Q: The target is a nuclear transport factor 2 family protein from Brevundimonas.

Target sequence: MIAAALISALTVCEPGAVARTAAEAVDAFMAAYNARDLAAAEAVISPGARIGLGAGLQMTGADLIGNYRTHIFLTEPAYVMRPLQQLAVGDTVAQTEAFTGGPQGTFTGLTVYRVKDGCIVEMSVNT

Starting nanobody, numbered sequentially along the chain: QVQLVESGGGLVQAGGSLRLSCAASGSTFSIYLMGWYRQAPGKERELVAAIIIGGRIKYADSVKGRFTISRDNAKNTVYLQMNSLKPEDTAVYYCNFGKALNPKLPRFGIDYWGKGTPVTVSS

Predicted complex (target, then binder):
């Protein structure tokens, strides 16, 4: 009856580790990214998360974690993501974010997150 | 969608040299990183050298001054010239290309890996 099969797919985001709101999950993701803490990032991003990048472009949470492992967390230590404003309603978080220290300079984006059982399962990235 | 073909590995005596090549084919638009990783038996895979968008180059401390990474932008090919090789350089060397799916969002990329090319440095 309980969707245990759905929970078993959370090998990277572990349900029951910390009870948290959608806003708290997004805050944990920001903290993990800026601390270059790969394990913490894996603990908040579902590997099956759908990440929309505009123009029909899409990647998965697993793709994102892989790129953190090989690139951002390893080769771009100055590239940081700073939350600016956050609005949370239920499982949805809309957040403006400033990106600094990267190869394309400073810019601001809007990301809409969806969170389920404390795990990010969707991002829509807008710039 | 990116296929990576590595070459140039083999057996060499300590103090010798090897030159590794890795060519990308398929959809190579928005490549932001070209690099080499290595994995010795019983060890974690580690960065050796990378060329990052904007031309910045990063080397592992253990190879600085001995290894040189370079690229041919027209061919989407990365090279690793390995000089003064030591037995400690024995590993499987993997080519890695990072591709940005949206060029405006380089923090959102996919990594492609070669199958690896073994390098053995005998004493």
């Amino acid at each position: 009856m309980i969707a245990a099969a759905l929970i078993s797919a959370l090998t990277v985001c572990e349900p029951g580790a910390v009870a948290r709101t959608a806003a708290e999950a997004v805050d944990a993701f920001m903290a993990a990214y800026n601390a270059r803490d790969l394990a913490a990032a894996e603990a908040v991003i579902s590997p099956g998360a759908r990440i929309g990048l505009g123009a029909g472009l899409q990647m998965t949470g697993a793709d994102l974690i892989g790129n953190y492992r090989t690139h951002i967390f390893l080769t771009e230590p100055a590239y940081v993501m700073r939350p600016l404003q956050q609005l949370a309603v239920g499982d949805t978080v809309a957040q403006t974010e400033a990106f600094t220290g990267g190869p394309q300079g400073t810019f601001t984006g809007l990301t809409v997150y969806r969170v389920k059982d404390g795990c990010i399962v969707e991002m829509s990235v807008n710039t | 969608q990116v296929q990576l073909v590595e070459s140039g590995g083999g057996l060499v005596q300590a103090g010798g040299s090897l030159r590794l090549s890795c060519a990308a084919s398929g959809s190579t638009f928005s490549i932001y990183l070209m690099g080499w990783y290595r994995q010795a038996p019983g060890k974690e895979r580690e960065l050796v050298a990378a060329i990052i968008i904007g031309g910045r180059i990063k080397y592992a401390d253990s190879v600085k001054g001995r290894f040189t990474i370079s690229r041919d932008n027209a061919k989407n090919t990365v090279y690793l010239q390995m000089n003064s090789l030591k037995p400690e350089d024995t590993a499987v060397y993997y080519c890695n290309f990072g591709k940005a799916l949206n060029p405006k969002l380089p923090r959102f990329g996919i990594d492609y890996w070669g199958k690896g090319t073994p390098v053995t440095v005998s004493s």

A: All structures and binding outcomes here are computational predictions, and none has been measured.

Q: The first trial is K104R+I110T, both in CDR3. Binder Lys104 grazes target Gln104, and Ile110 rests against target Asp63. What happens?

A: Predicted affinity decreases sharply, and no reliable binding mode emerges. Arginine keeps the charge while threonine shrinks a hydrophobic side chain, but their effects cannot be separated. The starting design remains the parent, the best design so far.

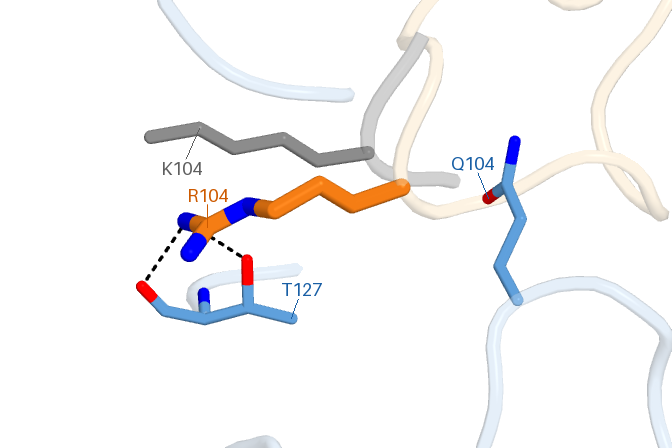
K104R is shown near target Gln104 and Thr127, with the old side chain gray, the new one orange and target residues blue. Dashes in these pictures mark polar contacts in a single prediction; some don't hold up in repeat predictions, and the text doesn't count them.

Q: What about L105G? This CDR3 leucine lies against target Leu53 and Val125.

A: It is predicted to destabilize the complex greatly, leaving the nanobody's placement uncertain. Glycine probably leaves a hydrophobic patch uncovered and makes the loop more flexible.

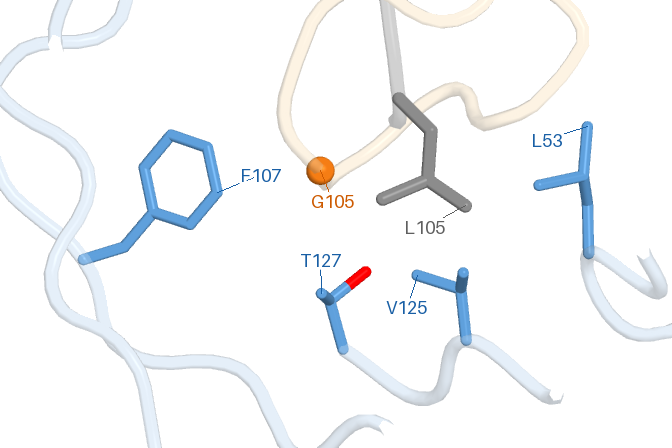
L105G is shown with target Leu53, Phe107, Val125 and Thr127.

Q: In F108I+I110Y, CDR3 Phe108 starts among target Ile51, Leu53, Met59, Leu64 and Val125, and Ile110 beside target Asp63. How does the pair fare?

A: Predicted affinity falls steeply, with no dependable pose. Isoleucine may fill that hydrophobic pocket less well than a flat ring, though the bulkier tyrosine could also contribute.

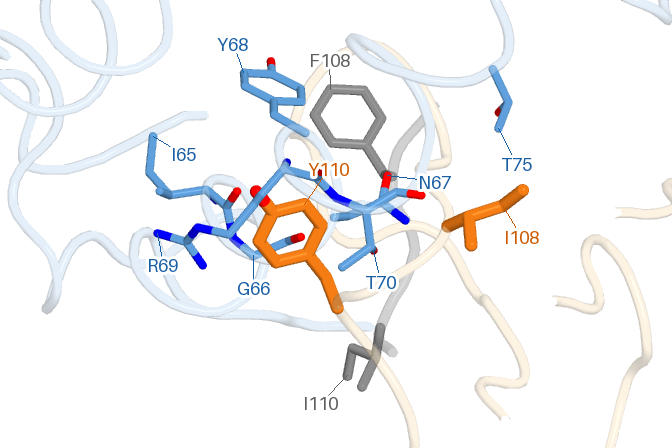
F108I+I110Y is overlaid on the parent's pose, near target Gly66, Asn67, Tyr68 and Thr70.

Q: L105E+R107G replaces the leucine on target Leu53 and Val125, and the CDR3 arginine lying against target Tyr79 and Phe99. What is the result?

A: The pair is predicted to destabilize the complex severely, and its geometry is unresolved. Placing a charge on a hydrophobic patch could be costly, as could removing the side chain that covers the aromatic rings.

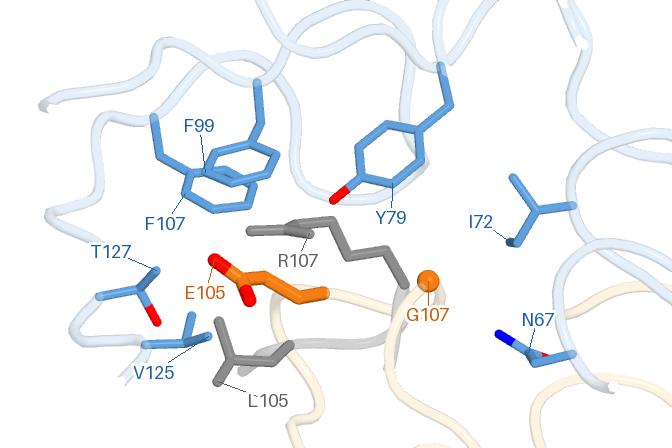
L105E+R107G is shown with target Tyr79, Phe99, Phe107 and Val125.

Q: And L105Y+P106K? Leu105 covers target Leu53 and Val125, while neighboring Pro106 touches target Gln104.

A: Predicted affinity decreases, again without a trustworthy pose. Tyrosine may fit the leucine's site poorly, or losing proline may loosen the loop. The parent is still the starting design.

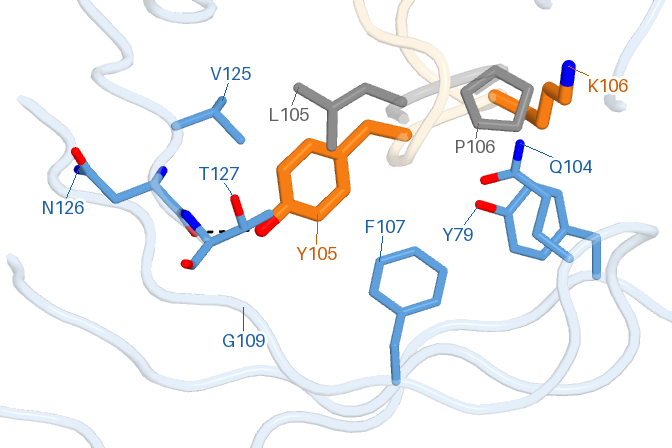
L105Y+P106K is shown with target Tyr79, Gln104, Phe107 and Val125.

Q: Next is L33A+G98F. Leu33 in CDR1 contacts target His71 and Thr75, and Gly98 in CDR3 has no persistent contact. What follows?

A: Together they are predicted to stabilize the complex, and this becomes the parent. Phe98 settles against target Asn67 and His71, while Ala33 only brushes His71. Binder Tyr32 shifts from target Asn67 and His71 to Pro103 and a hydrogen bond with Glu76, and binder Lys58 loses its bond to the target backbone. The smaller alanine may make room for the ring to cover the helix, but neither substitution is tried alone.

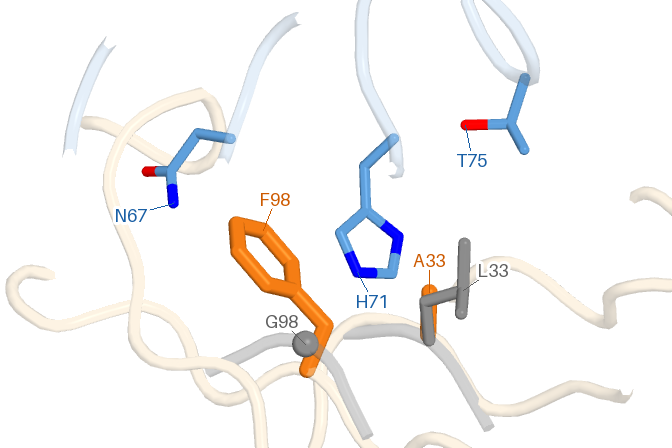
L33A+G98F is shown with target Asn67, His71 and Thr75.

Q: What does F98Y+F108G do? Phe98 lies on target Asn67 and His71, and Phe108 among target Leu53, Met59, Leu64 and Val125.

A: It brings a large decrease in predicted affinity. Tyr98 keeps the phenylalanine's contacts, whereas Gly108 only skims the pocket. The emptied pocket is the likelier cause, although the added hydroxyl could matter too.

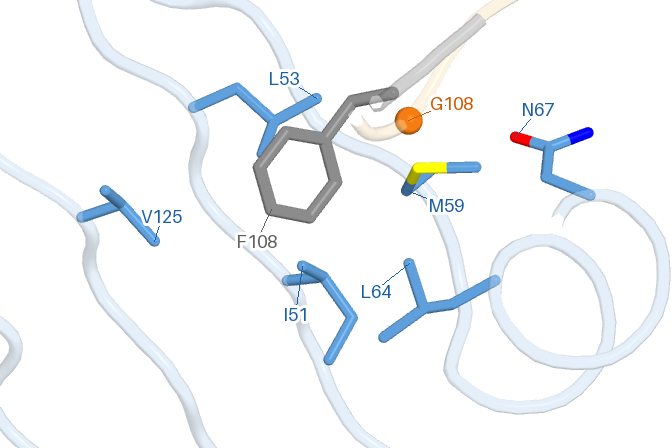
F108G is shown with target Leu53, Met59, Leu64 and Val125.

Q: A100L enlarges a CDR3 residue that makes no lasting contact with the target. Does it matter?

A: Predicted affinity increases, so Leu100 joins the parent. It makes no lasting contact either, so the contacts do not explain the gain. An effect on the loop's shape is one possibility.

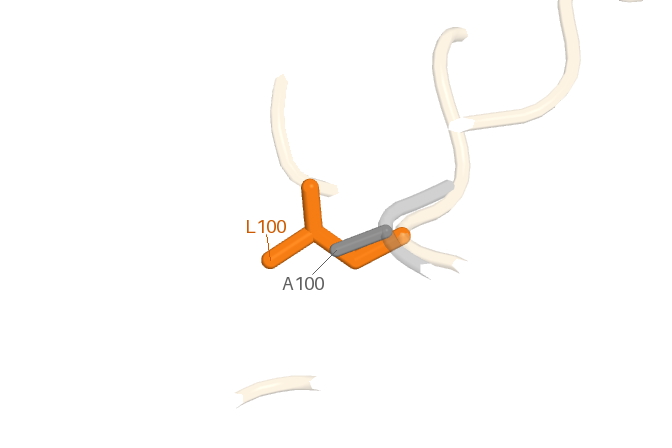
A100L is shown with no target residue close enough to draw.

Q: Consider G109Q+D111S in CDR3. The backbone of Gly109 hydrogen-bonds to target Asn67, while Asp111 touches target Thr70 and hydrogen-bonds to His71.

A: This is predicted to destabilize the complex heavily, and no convincing pose is found. Glutamine may crowd a spot suited to glycine, and serine may not reach the aspartate's partners.

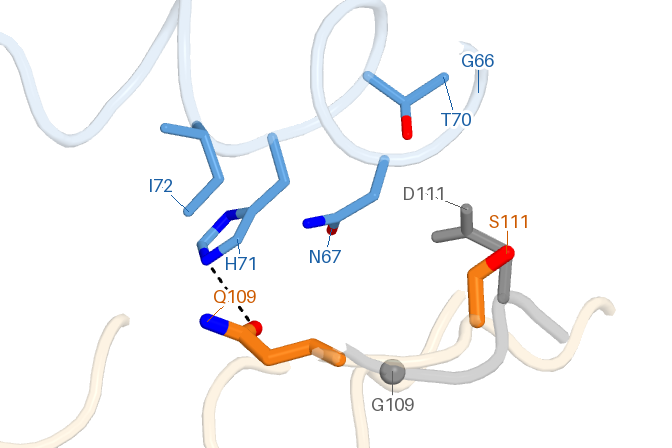
G109Q+D111S is shown with target Asn67, Thr70 and His71.

Q: F98G+F108R replaces both the ring on target Asn67 and His71 and the ring in the pocket around target Leu53 and Met59. What is predicted?

A: Predicted affinity drops a long way, and the arrangement of the complex is uncertain. Uncovering the helix and putting a charge in a hydrophobic pocket are both plausible causes.

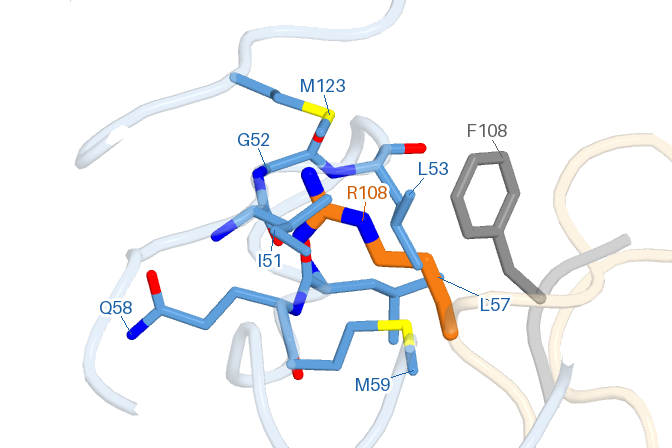
F108R is overlaid on the parent's pose, near target Ile51, Leu53, Leu57 and Met59.

Q: How about P106H alone? In this parent, the proline touches target Tyr79, Pro103 and Gln104.

A: Predicted affinity is essentially unchanged, and the parent keeps proline. His106 retains target Pro103 and Gln104 but not Tyr79, while binder Ile53 picks up target Pro103. The loop apparently does not depend on proline's rigidity here.

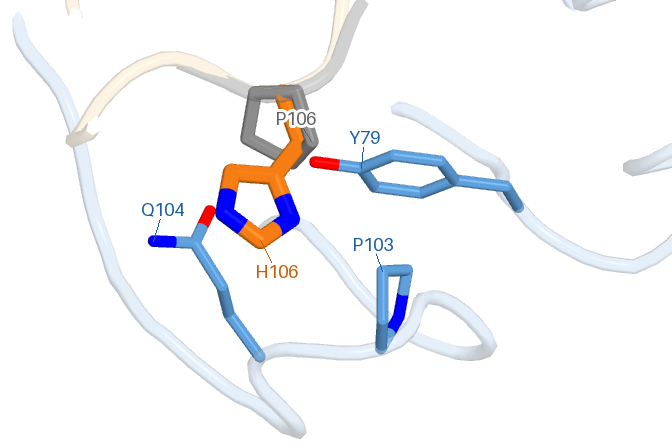
P106H is shown with target Tyr79, Pro103 and Gln104.

Q: R107Q removes a charge. Arg107 lies along target Ile72, Tyr79 and Phe99 and hydrogen-bonds to Tyr79. What changes?

A: Predicted affinity holds about level, and arginine stays. Gln107 keeps target Ile72 and Tyr79, including the hydrogen bond, and its backbone bonds to target Asn67. Binder Leu105 moves from target Leu53 and Val125 to Phe107. A flexible polar side chain seems sufficient, even without the charge.

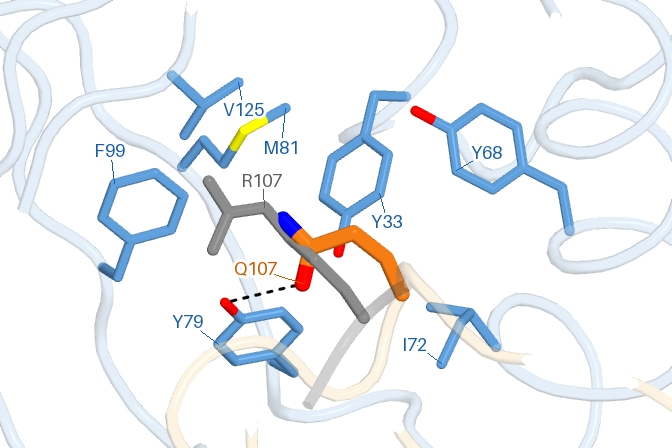
R107Q is shown with target Tyr68, Ile72, Tyr79 and Phe99.

Q: Next comes G54D+D111M. Gly54 in CDR2 has no regular target contact, while Asp111 touches target Thr70 and hydrogen-bonds to His71.

A: The combination is predicted to stabilize the complex and becomes the parent. Met111 lies across target Gly66, Thr70 and His71, binder Phe98 now reaches target Ile72, and Asp54 makes no consistent contact. Broader nonpolar coverage of the helix may outweigh the lost hydrogen bond, though Asp54 could contribute indirectly.

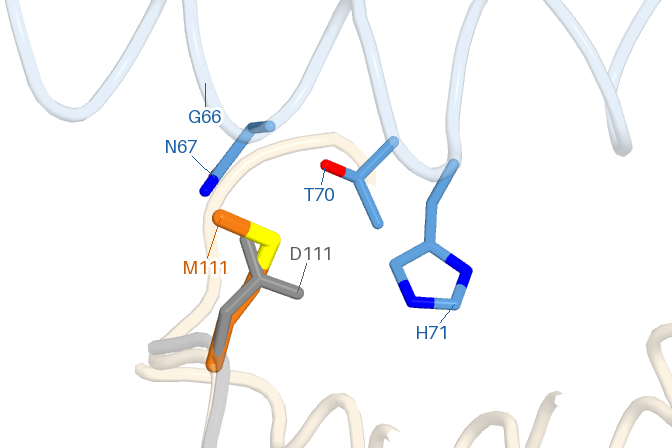
D111M is shown with target Gly66, Asn67, Thr70 and His71.

Q: What about R107Y, with the arginine still against target Ile72, Tyr79 and Phe99 and bonded to Tyr79?

A: Predicted affinity decreases. Tyr107 keeps target Ile72 and Phe99 and reaches Leu64, Tyr68 and Met81, but loses Tyr79. Binder Pro103 also loses its backbone bond to target Gln104. Arginine and glutamine both bond to Tyr79, so that interaction may be worth more than extra hydrophobic contact.

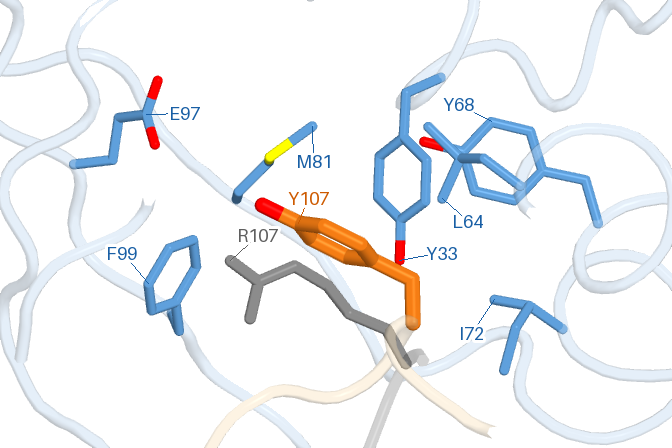
R107Y is shown with target Leu64, Tyr68, Ile72, Met81 and Phe99.

Q: F98G+R107H changes that same arginine, plus the ring on target Asn67, His71 and Ile72. How does it compare?

A: It is predicted to destabilize the complex substantially. His107 preserves the arginine's contacts, including the Tyr79 bond, and adds target Tyr33, while Gly98 loses hold of the helix. That points toward the missing phenylalanine, without excluding a cost from histidine.

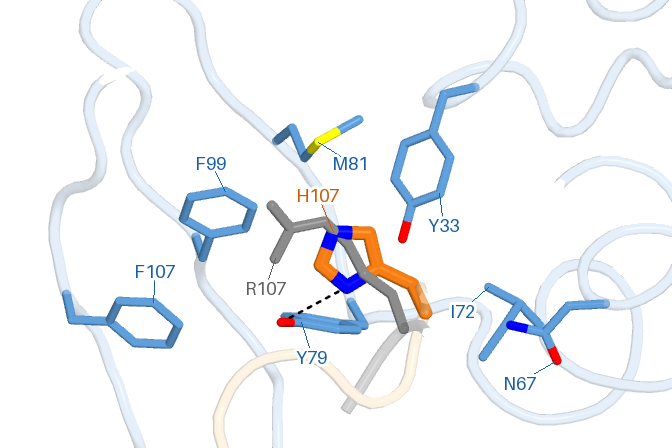
R107H is shown with target Tyr33, Ile72, Tyr79 and Phe99.

Q: In F98N+G109S, Phe98 starts against target Asn67, His71 and Ile72, and the Gly109 backbone bonds to Asn67. What happens?

A: The decrease in predicted affinity is large. Both new residues hydrogen-bond to target Asn67, and Asn98 still touches His71 but not Ile72. Binder Asn96 loses its bond to target His71. Exposed hydrogen bonds compete with water and may not replace a ring's coverage, while serine could also strain the loop.

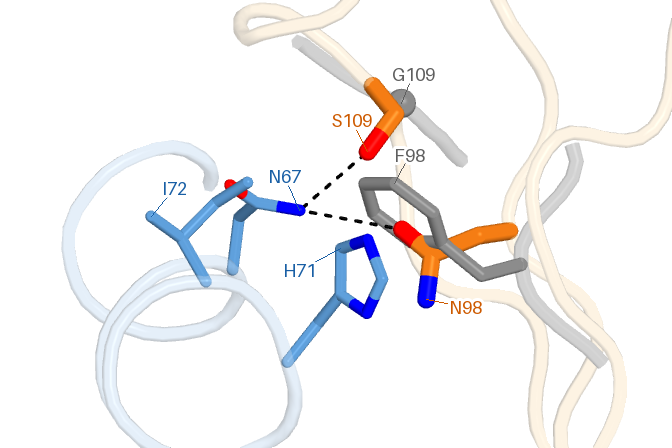
F98N+G109S is shown with target Asn67, His71 and Ile72.

Q: L101Y alters a CDR3 leucine resting on target Leu53 and Met59. What is the effect?

A: It is predicted to destabilize the complex. Tyr101 keeps both contacts and adds target Leu57, but binder Leu105 loses target Leu53. The larger ring may disturb how the loop's side chains share this patch.

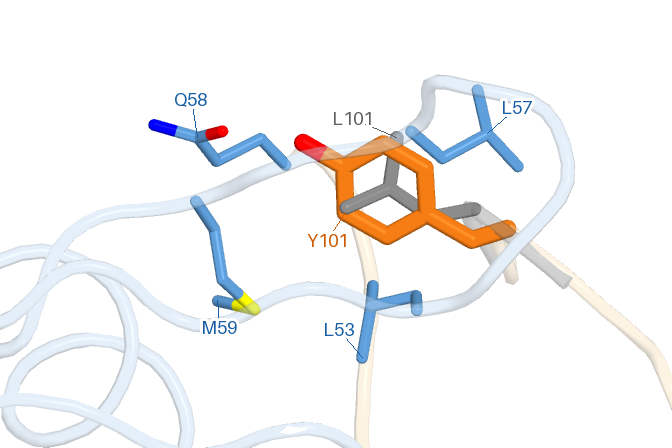
L101Y is shown with target Leu53, Leu57, Gln58 and Met59.

Q: And F98V+L105V? Phe98 covers target Asn67, His71 and Ile72, and Leu105 meets target Leu53, Val125 and Thr127.

A: Predicted affinity declines sharply, with no reliable pose. Valine is hydrophobic but may be too short at either site.

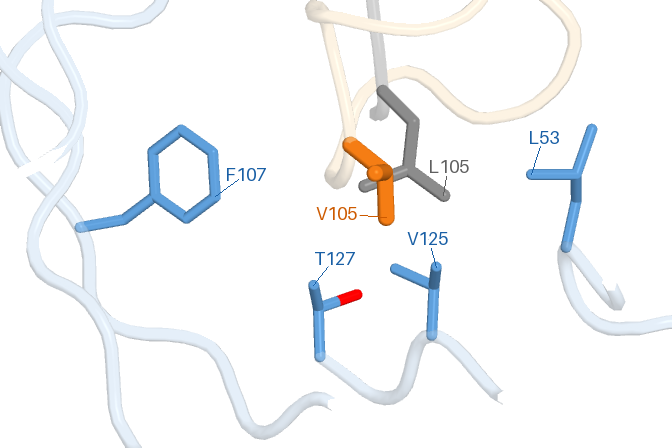
L105V is shown with target Leu53, Phe107, Val125 and Thr127.

Q: Which design is best overall?

A: The parent carrying L33A+G54D+G98F+A100L+D111M has far higher predicted affinity than the start, and its interface is modelled with confidence.

Final sequence: QVQLVESGGGLVQAGGSLRLSCAASGSTFSIYAMGWYRQAPGKERELVAAIIIDGRIKYADSVKGRFTISRDNAKNTVYLQMNSLKPEDTAVYYCNFFKLLNPKLPRFGIMYWGKGTPVTVSS

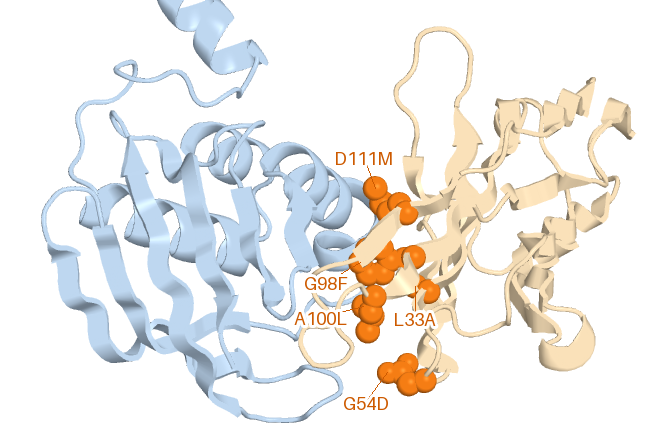
The whole final complex is shown with the target pale blue, the binder pale orange and side chains that differ from the start as orange spheres.

Q: What does this target want from a binder?

A: The predictions favor a CDR3 that covers both a hydrophobic pocket and the neighboring helix. On the pocket side, they favor binder Phe108 among target Leu53, Met59, Leu64 and Val125, flanked by leucines at 101 and 105. Along the helix from target Gly66 to Ile72, they favor Phe98 paired with Ala33, Gly109 for its backbone bond, and Met111, which arrives together with Asp54. Leu100 helps without touching the target.

Binder position 107 suits a flexible polar side chain, arginine or glutamine, that can bond to target Tyr79, and 106 accepts proline or histidine. The predictions disfavor glycine at 105 and tyrosine at 101 or 107. Smaller residues at 98, and smaller or charged ones at 108, also look best avoided, though that evidence comes only from paired substitutions.